Redesigning a Helical Binder against NusB: Worked Notes

The target was the transcription antitermination protein NusB from Gammaproteobacteria, a factor that helps RNA polymerase read through termination signals. The sequence used may be one domain of it.

Target sequence: MIDIPGVSGSLPDQAEPVEQSDQAARNARTKKLSERQKARRMLLQALYQWHIARSPVNEIMAEFLVYYQGKIDREFFKEVFPEVIKHVQELDELMEPLIDRKLEALDPVEISLLRLGLFELAHRIDVPYKVVINEAVELAKVFGATDGHKYINGVLDKASKQLRALERGGTDGI

The binder was a minibinder of 64 residues.

Starting design: MEELRRLIRKYQRIIEFMRKKIASMTDGEDKEEAERESLHFEREAARKLFELEVELKRRERRRR

Structures and outcomes alike were computed, not measured: each label of tighter or looser binding rests on how a predicted complex was scored.

The starting design sat on the target mainly through its second helix. Near the start of that helix, binder L39 rested on target S55 and P56. Binder R43 and R47 formed salt bridges with acidic target residues, R43 with E59 and E63, R47 with E63. Binder A46 lay against target Q49 and I52. Further along, binder L49, F50 and V54 covered target Y48, L44, Q45 and F143, while binder E53 hydrogen-bonded to target Y48. Toward the end, binder K57 paired with target D107, and binder R61 reached the backbone of target K141, V142 and G144. Each candidate below is compared with the incumbent, the best design so far.

Candidate 1. The replacements were R19K and R61W. The complex between the target and the R19K, R61W variant was predicted to bind much less tightly than the incumbent, which stayed in place. In the incumbent, binder R61 hydrogen-bonded to the backbone of target K141, V142 and G144 and lay against T146; R19 only grazed target I52. The variant's own contacts could not be placed reliably. Tryptophan has no positive charge and is far bulkier, which may have cost the R61 contacts, but the pair was not separated.

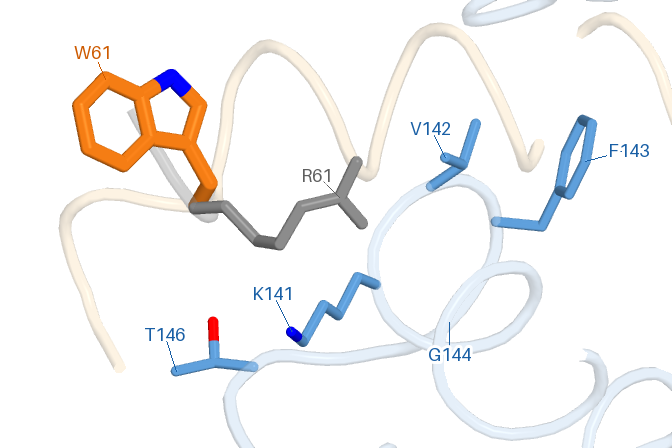
R61W laid onto the earlier design's pose, with the old side chain in gray, the new one in orange and target residues K141, V142, F143, G144 and T146 in blue. Here and below, any dashes link polar atoms that lie close in one sampled model; only those that persist from model to model count as bonds in the text.

Candidate 2. The replacements were A46L and L49Y. Following them, this binder was predicted to bind the target less tightly, and the incumbent stayed. Binder A46 had nestled against target Q49 and I52, and binder L49 against target Y48. No trustworthy arrangement emerged for either new side chain. Both are larger than what they replaced, so crowding is a plausible cause, though which replacement mattered more is unknown.

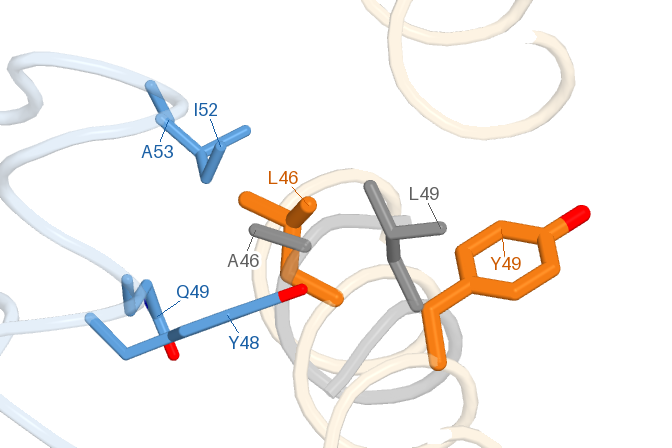
A46L and L49Y beside target residues Y48, Q49, I52 and A53.

Candidate 3. Scored E44F with A46Y. Predicted verdict: a large loss, and the incumbent stayed. Binder E44 had made no steady contact with the target, whereas A46 lay on target Q49 and I52. The new contacts were too uncertain to read. Two large aromatic rings replaced a small residue and a charged one, and the added bulk may have disturbed the fit.

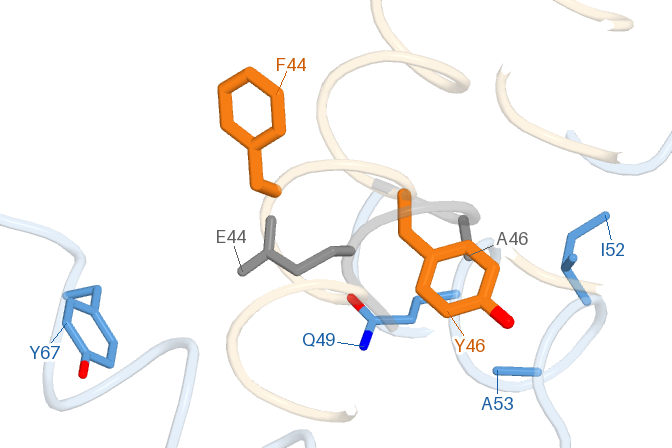
E44F and A46Y beside target residues Q49, I52, A53 and Y67.

Candidate 4. The replacements were R58I and R61N. Once they were made, the binder was expected to grip the target more loosely than the incumbent did, so neither was kept. Binder R58 had no steady contact to lose. Binder R61 had its hydrogen bonds to the backbone of target K141, V142 and G144. Asparagine is polar but shorter and uncharged, so it may not have replaced them; the model gave no dependable view of the new contacts.

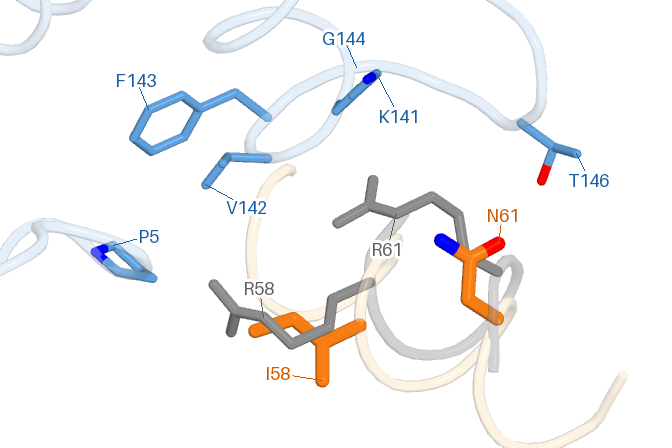
R58I and R61N laid onto the earlier design's pose, near target residues P5, K141, V142, F143, G144 and T146.

Candidate 5. The single replacement was K57H. The complex between the target and the K57H variant was predicted to bind more tightly than the incumbent, and it became the new incumbent. Binder K57 had formed a salt bridge with target D107 and lain on G144 and A145. Binder H57 hydrogen-bonded to D107 instead, kept G144 and A145, and added contact with target V109 and a hydrogen bond to the backbone of F143. A flat ring that is also polar probably suited this mixed surface better than a flexible charged chain.

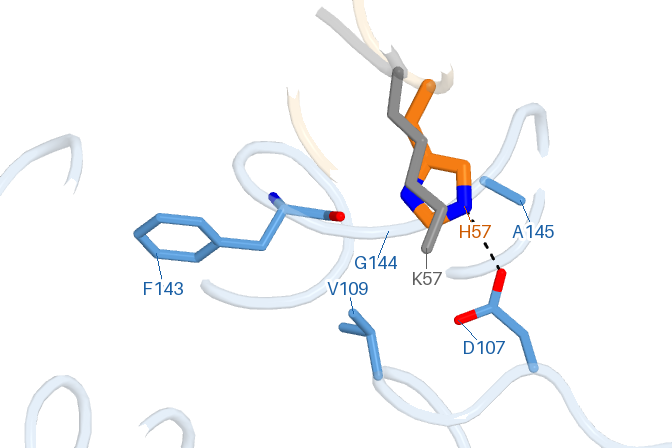
K57H beside target residues D107, V109, F143, G144 and A145.

Candidate 6. The replacements were E42D and R61A. Following them, this binder was predicted to bind the target less tightly, and the incumbent stayed. Binder D42 gained a hydrogen bond to target S55, where E42 had only brushed A53. At position 61, the side chain's hydrogen bonds to the backbone of target V142 and G144 disappeared, leaving one from the binder's own backbone to T146. Binder R43 also lost its salt bridge with target E59. The lost arginine contacts may have outweighed the gain at S55.

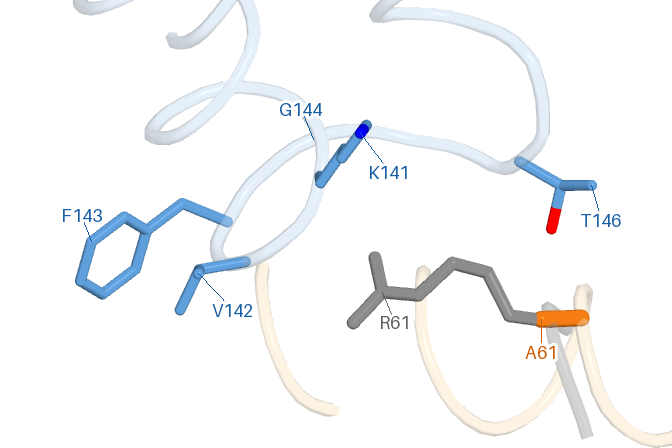
R61A beside target residues K141, V142, F143, G144 and T146.

Candidate 7. Scored R43K with L49Y. Predicted verdict: a large loss, with the incumbent unchanged. Binder R43 had salt bridges with target E59 and E63 and rested on S55; binder L49 covered target Y48. The variant's contacts were not resolved with any confidence. Lysine keeps the positive charge, so charge alone does not seem to have been enough, but L49Y may share the blame.

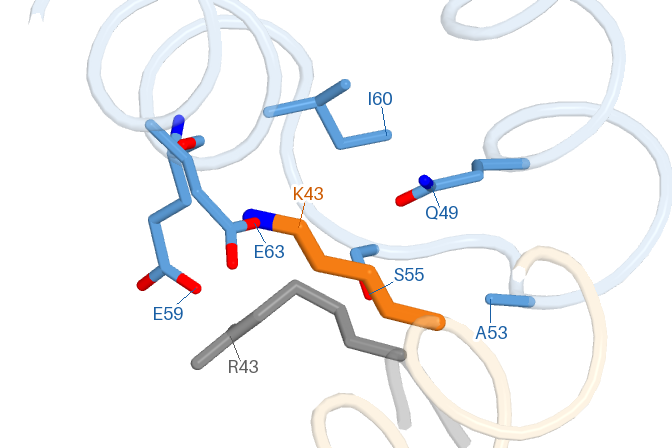
R43K laid onto the earlier design's pose, near target residues Q49, A53, S55, E59, I60 and E63.

Candidate 8. The single replacement was R19Y. Once it was made, the binder was expected to grip the target much more loosely than the incumbent did, and it was dropped. Binder R19, on the first helix, had by now hydrogen-bonded to the backbone of target I52 and A53 and lain against R54. How Y19 would sit remained unclear. A tyrosine ring is rigid and uncharged, and probably could not stand in for arginine here.

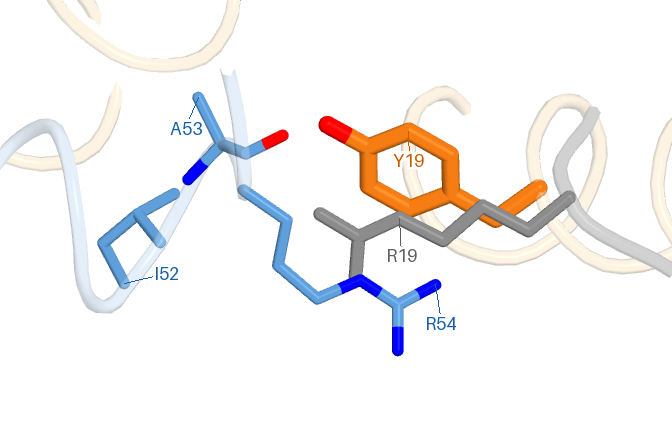
R19Y laid onto the earlier design's pose, near target residues I52, A53 and R54.

Candidate 9. The replacements were L39K and A46M. The complex between the target and this variant was predicted to bind much less tightly than the incumbent, which stayed. Binder L39 had rested on target S55 and P56, and A46 on target Q49 and I52. The new contacts could not be modelled with assurance. Lysine puts a charge where a greasy side chain had been, and methionine adds length at a small position; either could have hurt.

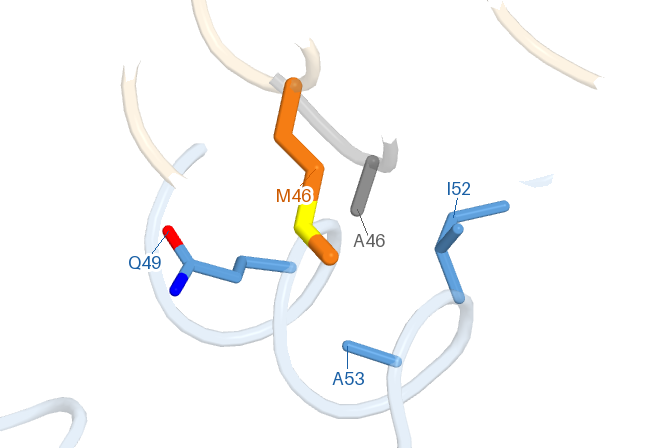
A46M beside target residues Q49, I52 and A53.

Candidate 10. The single replacement was E53K. Following it, this binder was predicted to bind the target far less tightly, and the incumbent stayed. Binder E53 had hydrogen-bonded to target Y48 and lain against Y48 and P108, despite sitting near the like-charged target D107. Reversing the charge should have eased that repulsion, yet the outcome was poor, so the contact with Y48 probably mattered more. The position of K53 was itself uncertain.

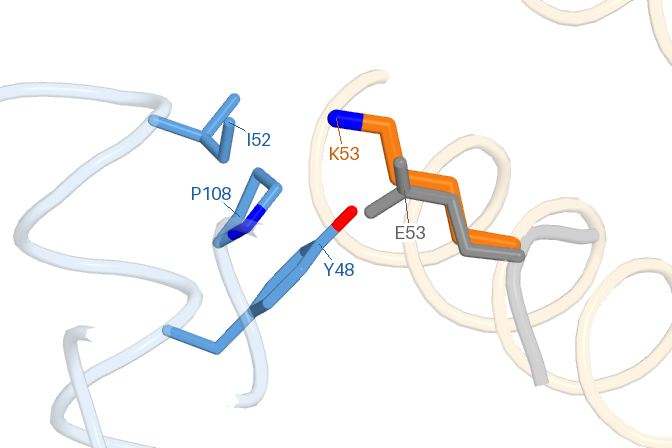
E53K laid onto the earlier design's pose, near target residues Y48, I52 and P108.

Candidate 11. Scored E53L. Predicted verdict: a large loss, and the incumbent held. The same E53 contacts with target Y48 and P108 were at stake. Leucine also removes the repulsion from target D107, but it cannot hydrogen-bond to Y48 through its side chain, which may explain the result. No reliable placement of L53 was available to check this.

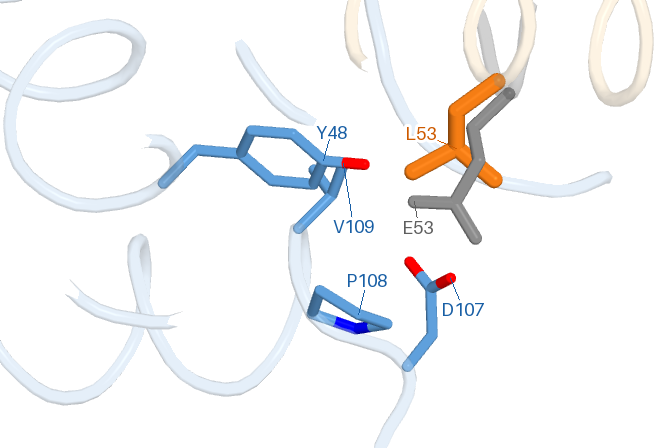
E53L beside target residues Y48, D107, P108 and V109.

Candidate 12. The replacements were R47L and E60D. Once they were made, the binder was expected to grip the target more loosely than the incumbent did, and neither was kept. Binder R47 had formed a salt bridge with target E63; L47 gave that up and lay against target Q49 and F64. Binder D60 gained a hydrogen bond to target T146, which E60 had only skimmed. The lost charge pairing probably cost more than the new contacts returned.

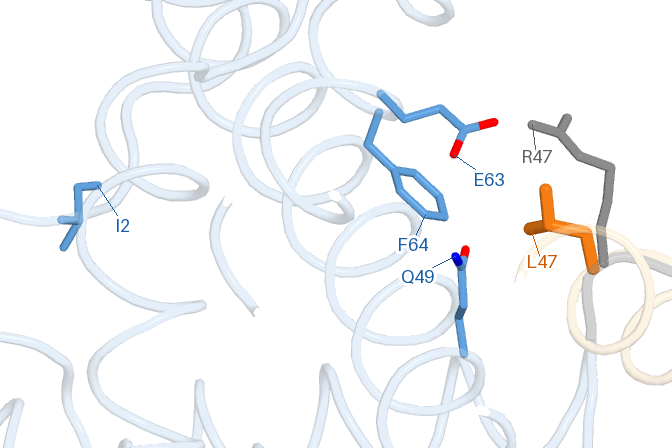
R47L beside target residues I2, Q49, E63 and F64.

Candidate 13. The replacements were R6E and H57K, the second restoring the starting residue. The complex between the target and this variant was predicted to bind less tightly than the incumbent, which stayed. Binder position 6 touched nothing steadily before or after. Binder K57 regained its salt bridge with target D107 but lost the contact with V109 and the hydrogen bond to the backbone of F143. This agrees with candidate 5, where the reverse change was made alone: the salt bridge seems not to make up for histidine's wider set of contacts.

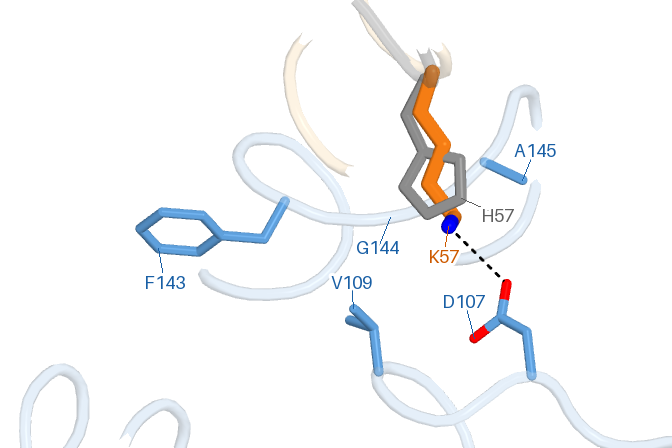
H57K beside target residues D107, V109, F143, G144 and A145.

Candidate 14. The replacements were E53Y and R61A. Following them, this binder was predicted to bind the target much less tightly, and the incumbent stayed. At stake were binder E53's contacts with target Y48 and P108, and binder R61's hydrogen bonds to the backbone of target V142 and G144. The new interface could not be read. Tyrosine is polar but much larger than glutamate and uncharged, while alanine is too short to replace arginine's reach; the two effects cannot be divided.

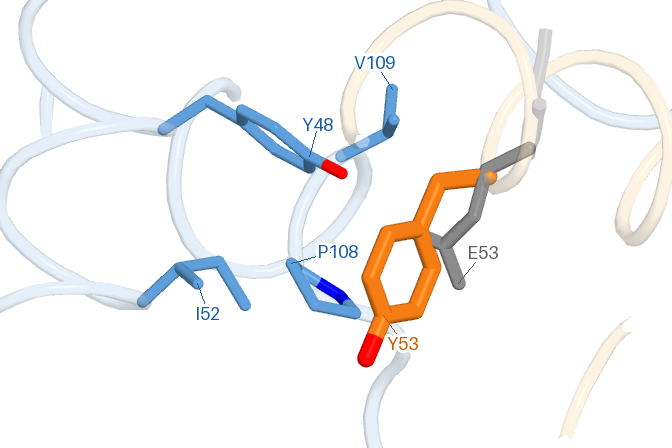
E53Y beside target residues Y48, I52, P108 and V109.

Candidate 15. Scored L39Q with R62E. Predicted verdict: a gain, and both replacements were carried forward. Binder L39 had rested on target S55 and P56. Binder Q39 kept P56, and its backbone now hydrogen-bonded to S55. Position 62 had no steady target contact either way. A polar side chain may suit this exposed edge, though R62E could have contributed indirectly.

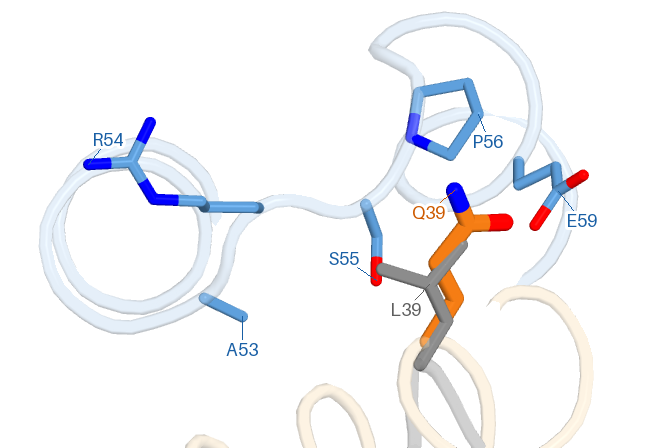
L39Q beside target residues A53, R54, S55, P56 and E59.

Candidate 16. The replacements were I14E and V54T. Once they were made, the binder was expected to grip the target more tightly than the incumbent did, and both were carried forward. Binder position 14 did not touch the target before or after. Binder T54 still lay against target F143, as V54 had; the two side chains are close in size. Elsewhere, binder R43 gained a hydrogen bond to target S55, but the contacts do not show which replacement brought the improvement.

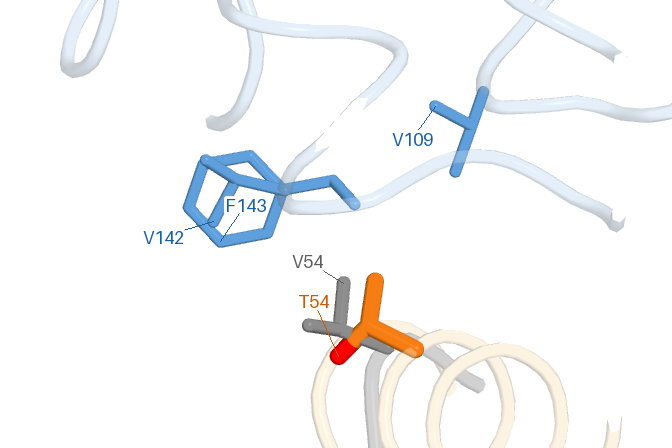
V54T beside target residues V109, V142 and F143.

Candidate 17. The replacements were Q12H and M18R. The complex between the target and this variant was predicted to bind more tightly than the incumbent, and both replacements were carried forward. Neither original residue had a steady target contact. Binder H12 came just within reach of target I52, and R18 touched nothing. The contacts do not explain this gain.

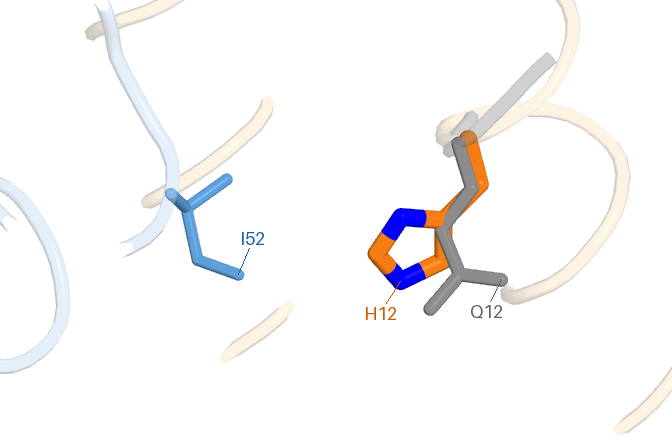
Q12H beside target residue I52.

Candidate 18. The replacements were R19Q and E42A. Following them, this binder was predicted to bind the target less tightly, and the incumbent stayed. Binder R19 had hydrogen-bonded to the backbone of target I52, and Q19 made no steady contact. Binder A42 still lay on target A53 but lost E42's hydrogen bond to the backbone of R54. Binder R43 also lost its hydrogen bond to S55. Shorter, uncharged side chains probably gave up useful polar contacts at this edge.

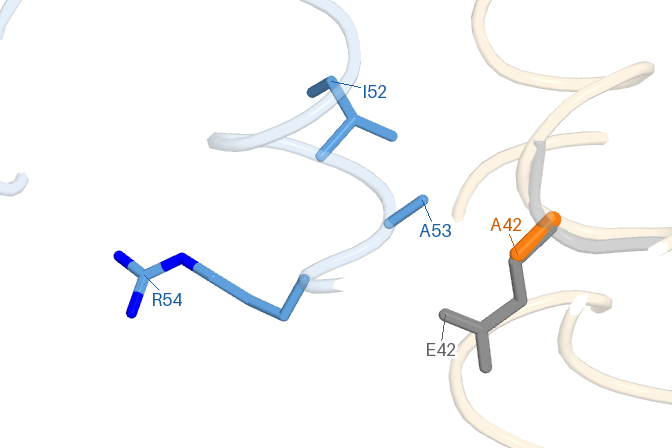
E42A beside target residues I52, A53 and R54.

The best design overall was therefore the one reached at candidate 17, carrying K57H, L39Q, R62E, I14E, V54T, Q12H and M18R. It was predicted to bind far more tightly than the starting design, through a confidently modelled interface.

Final design: MEELRRLIRKYHREIEFRRKKIASMTDGEDKEEAERESQHFEREAARKLFELETELHRRERERR

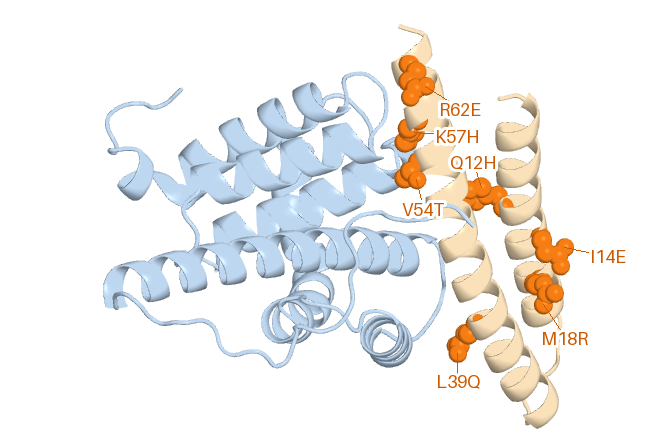
The whole final complex, with the target in pale blue, the binder in pale orange and the side chains that differ from the start as orange spheres.

What this target wants from a binder, as far as the predictions favor anything, is a helix that matches a surface of mixed character. The clearest lessons come from replacements made alone. At binder position 53, the predictions favor glutamate beside target Y48: lysine and leucine each fared far worse, and tyrosine did too, though alongside R61A. At position 57, they favor histidine over lysine near target D107, V109 and F143. At position 19, they favor arginine reaching the backbone around target I52; tyrosine alone did badly, while lysine and glutamine lost in company.

Other lessons are softer because replacements came together. Arginine at position 61 appears to suit the backbone of target K141, V142 and G144, since tryptophan, asparagine and alanine all came with losses. Position 46 seems to need something small against target Q49 and I52: leucine, tyrosine and methionine each appeared in losing pairs. Arginine at 43 and 47 is favored opposite target E59 and E63, and leucine at 49 beside target Y48. Position 39 accepted glutamine near target P56, but the lysine variant lost. Position 54 tolerated threonine against target F143.

The predictions favor avoiding bulk at 46, loss of the acid at 53, and short or uncharged stand-ins for the arginines that reach the target. Some gains came with changes that barely met the target, so contacts alone do not tell the whole story.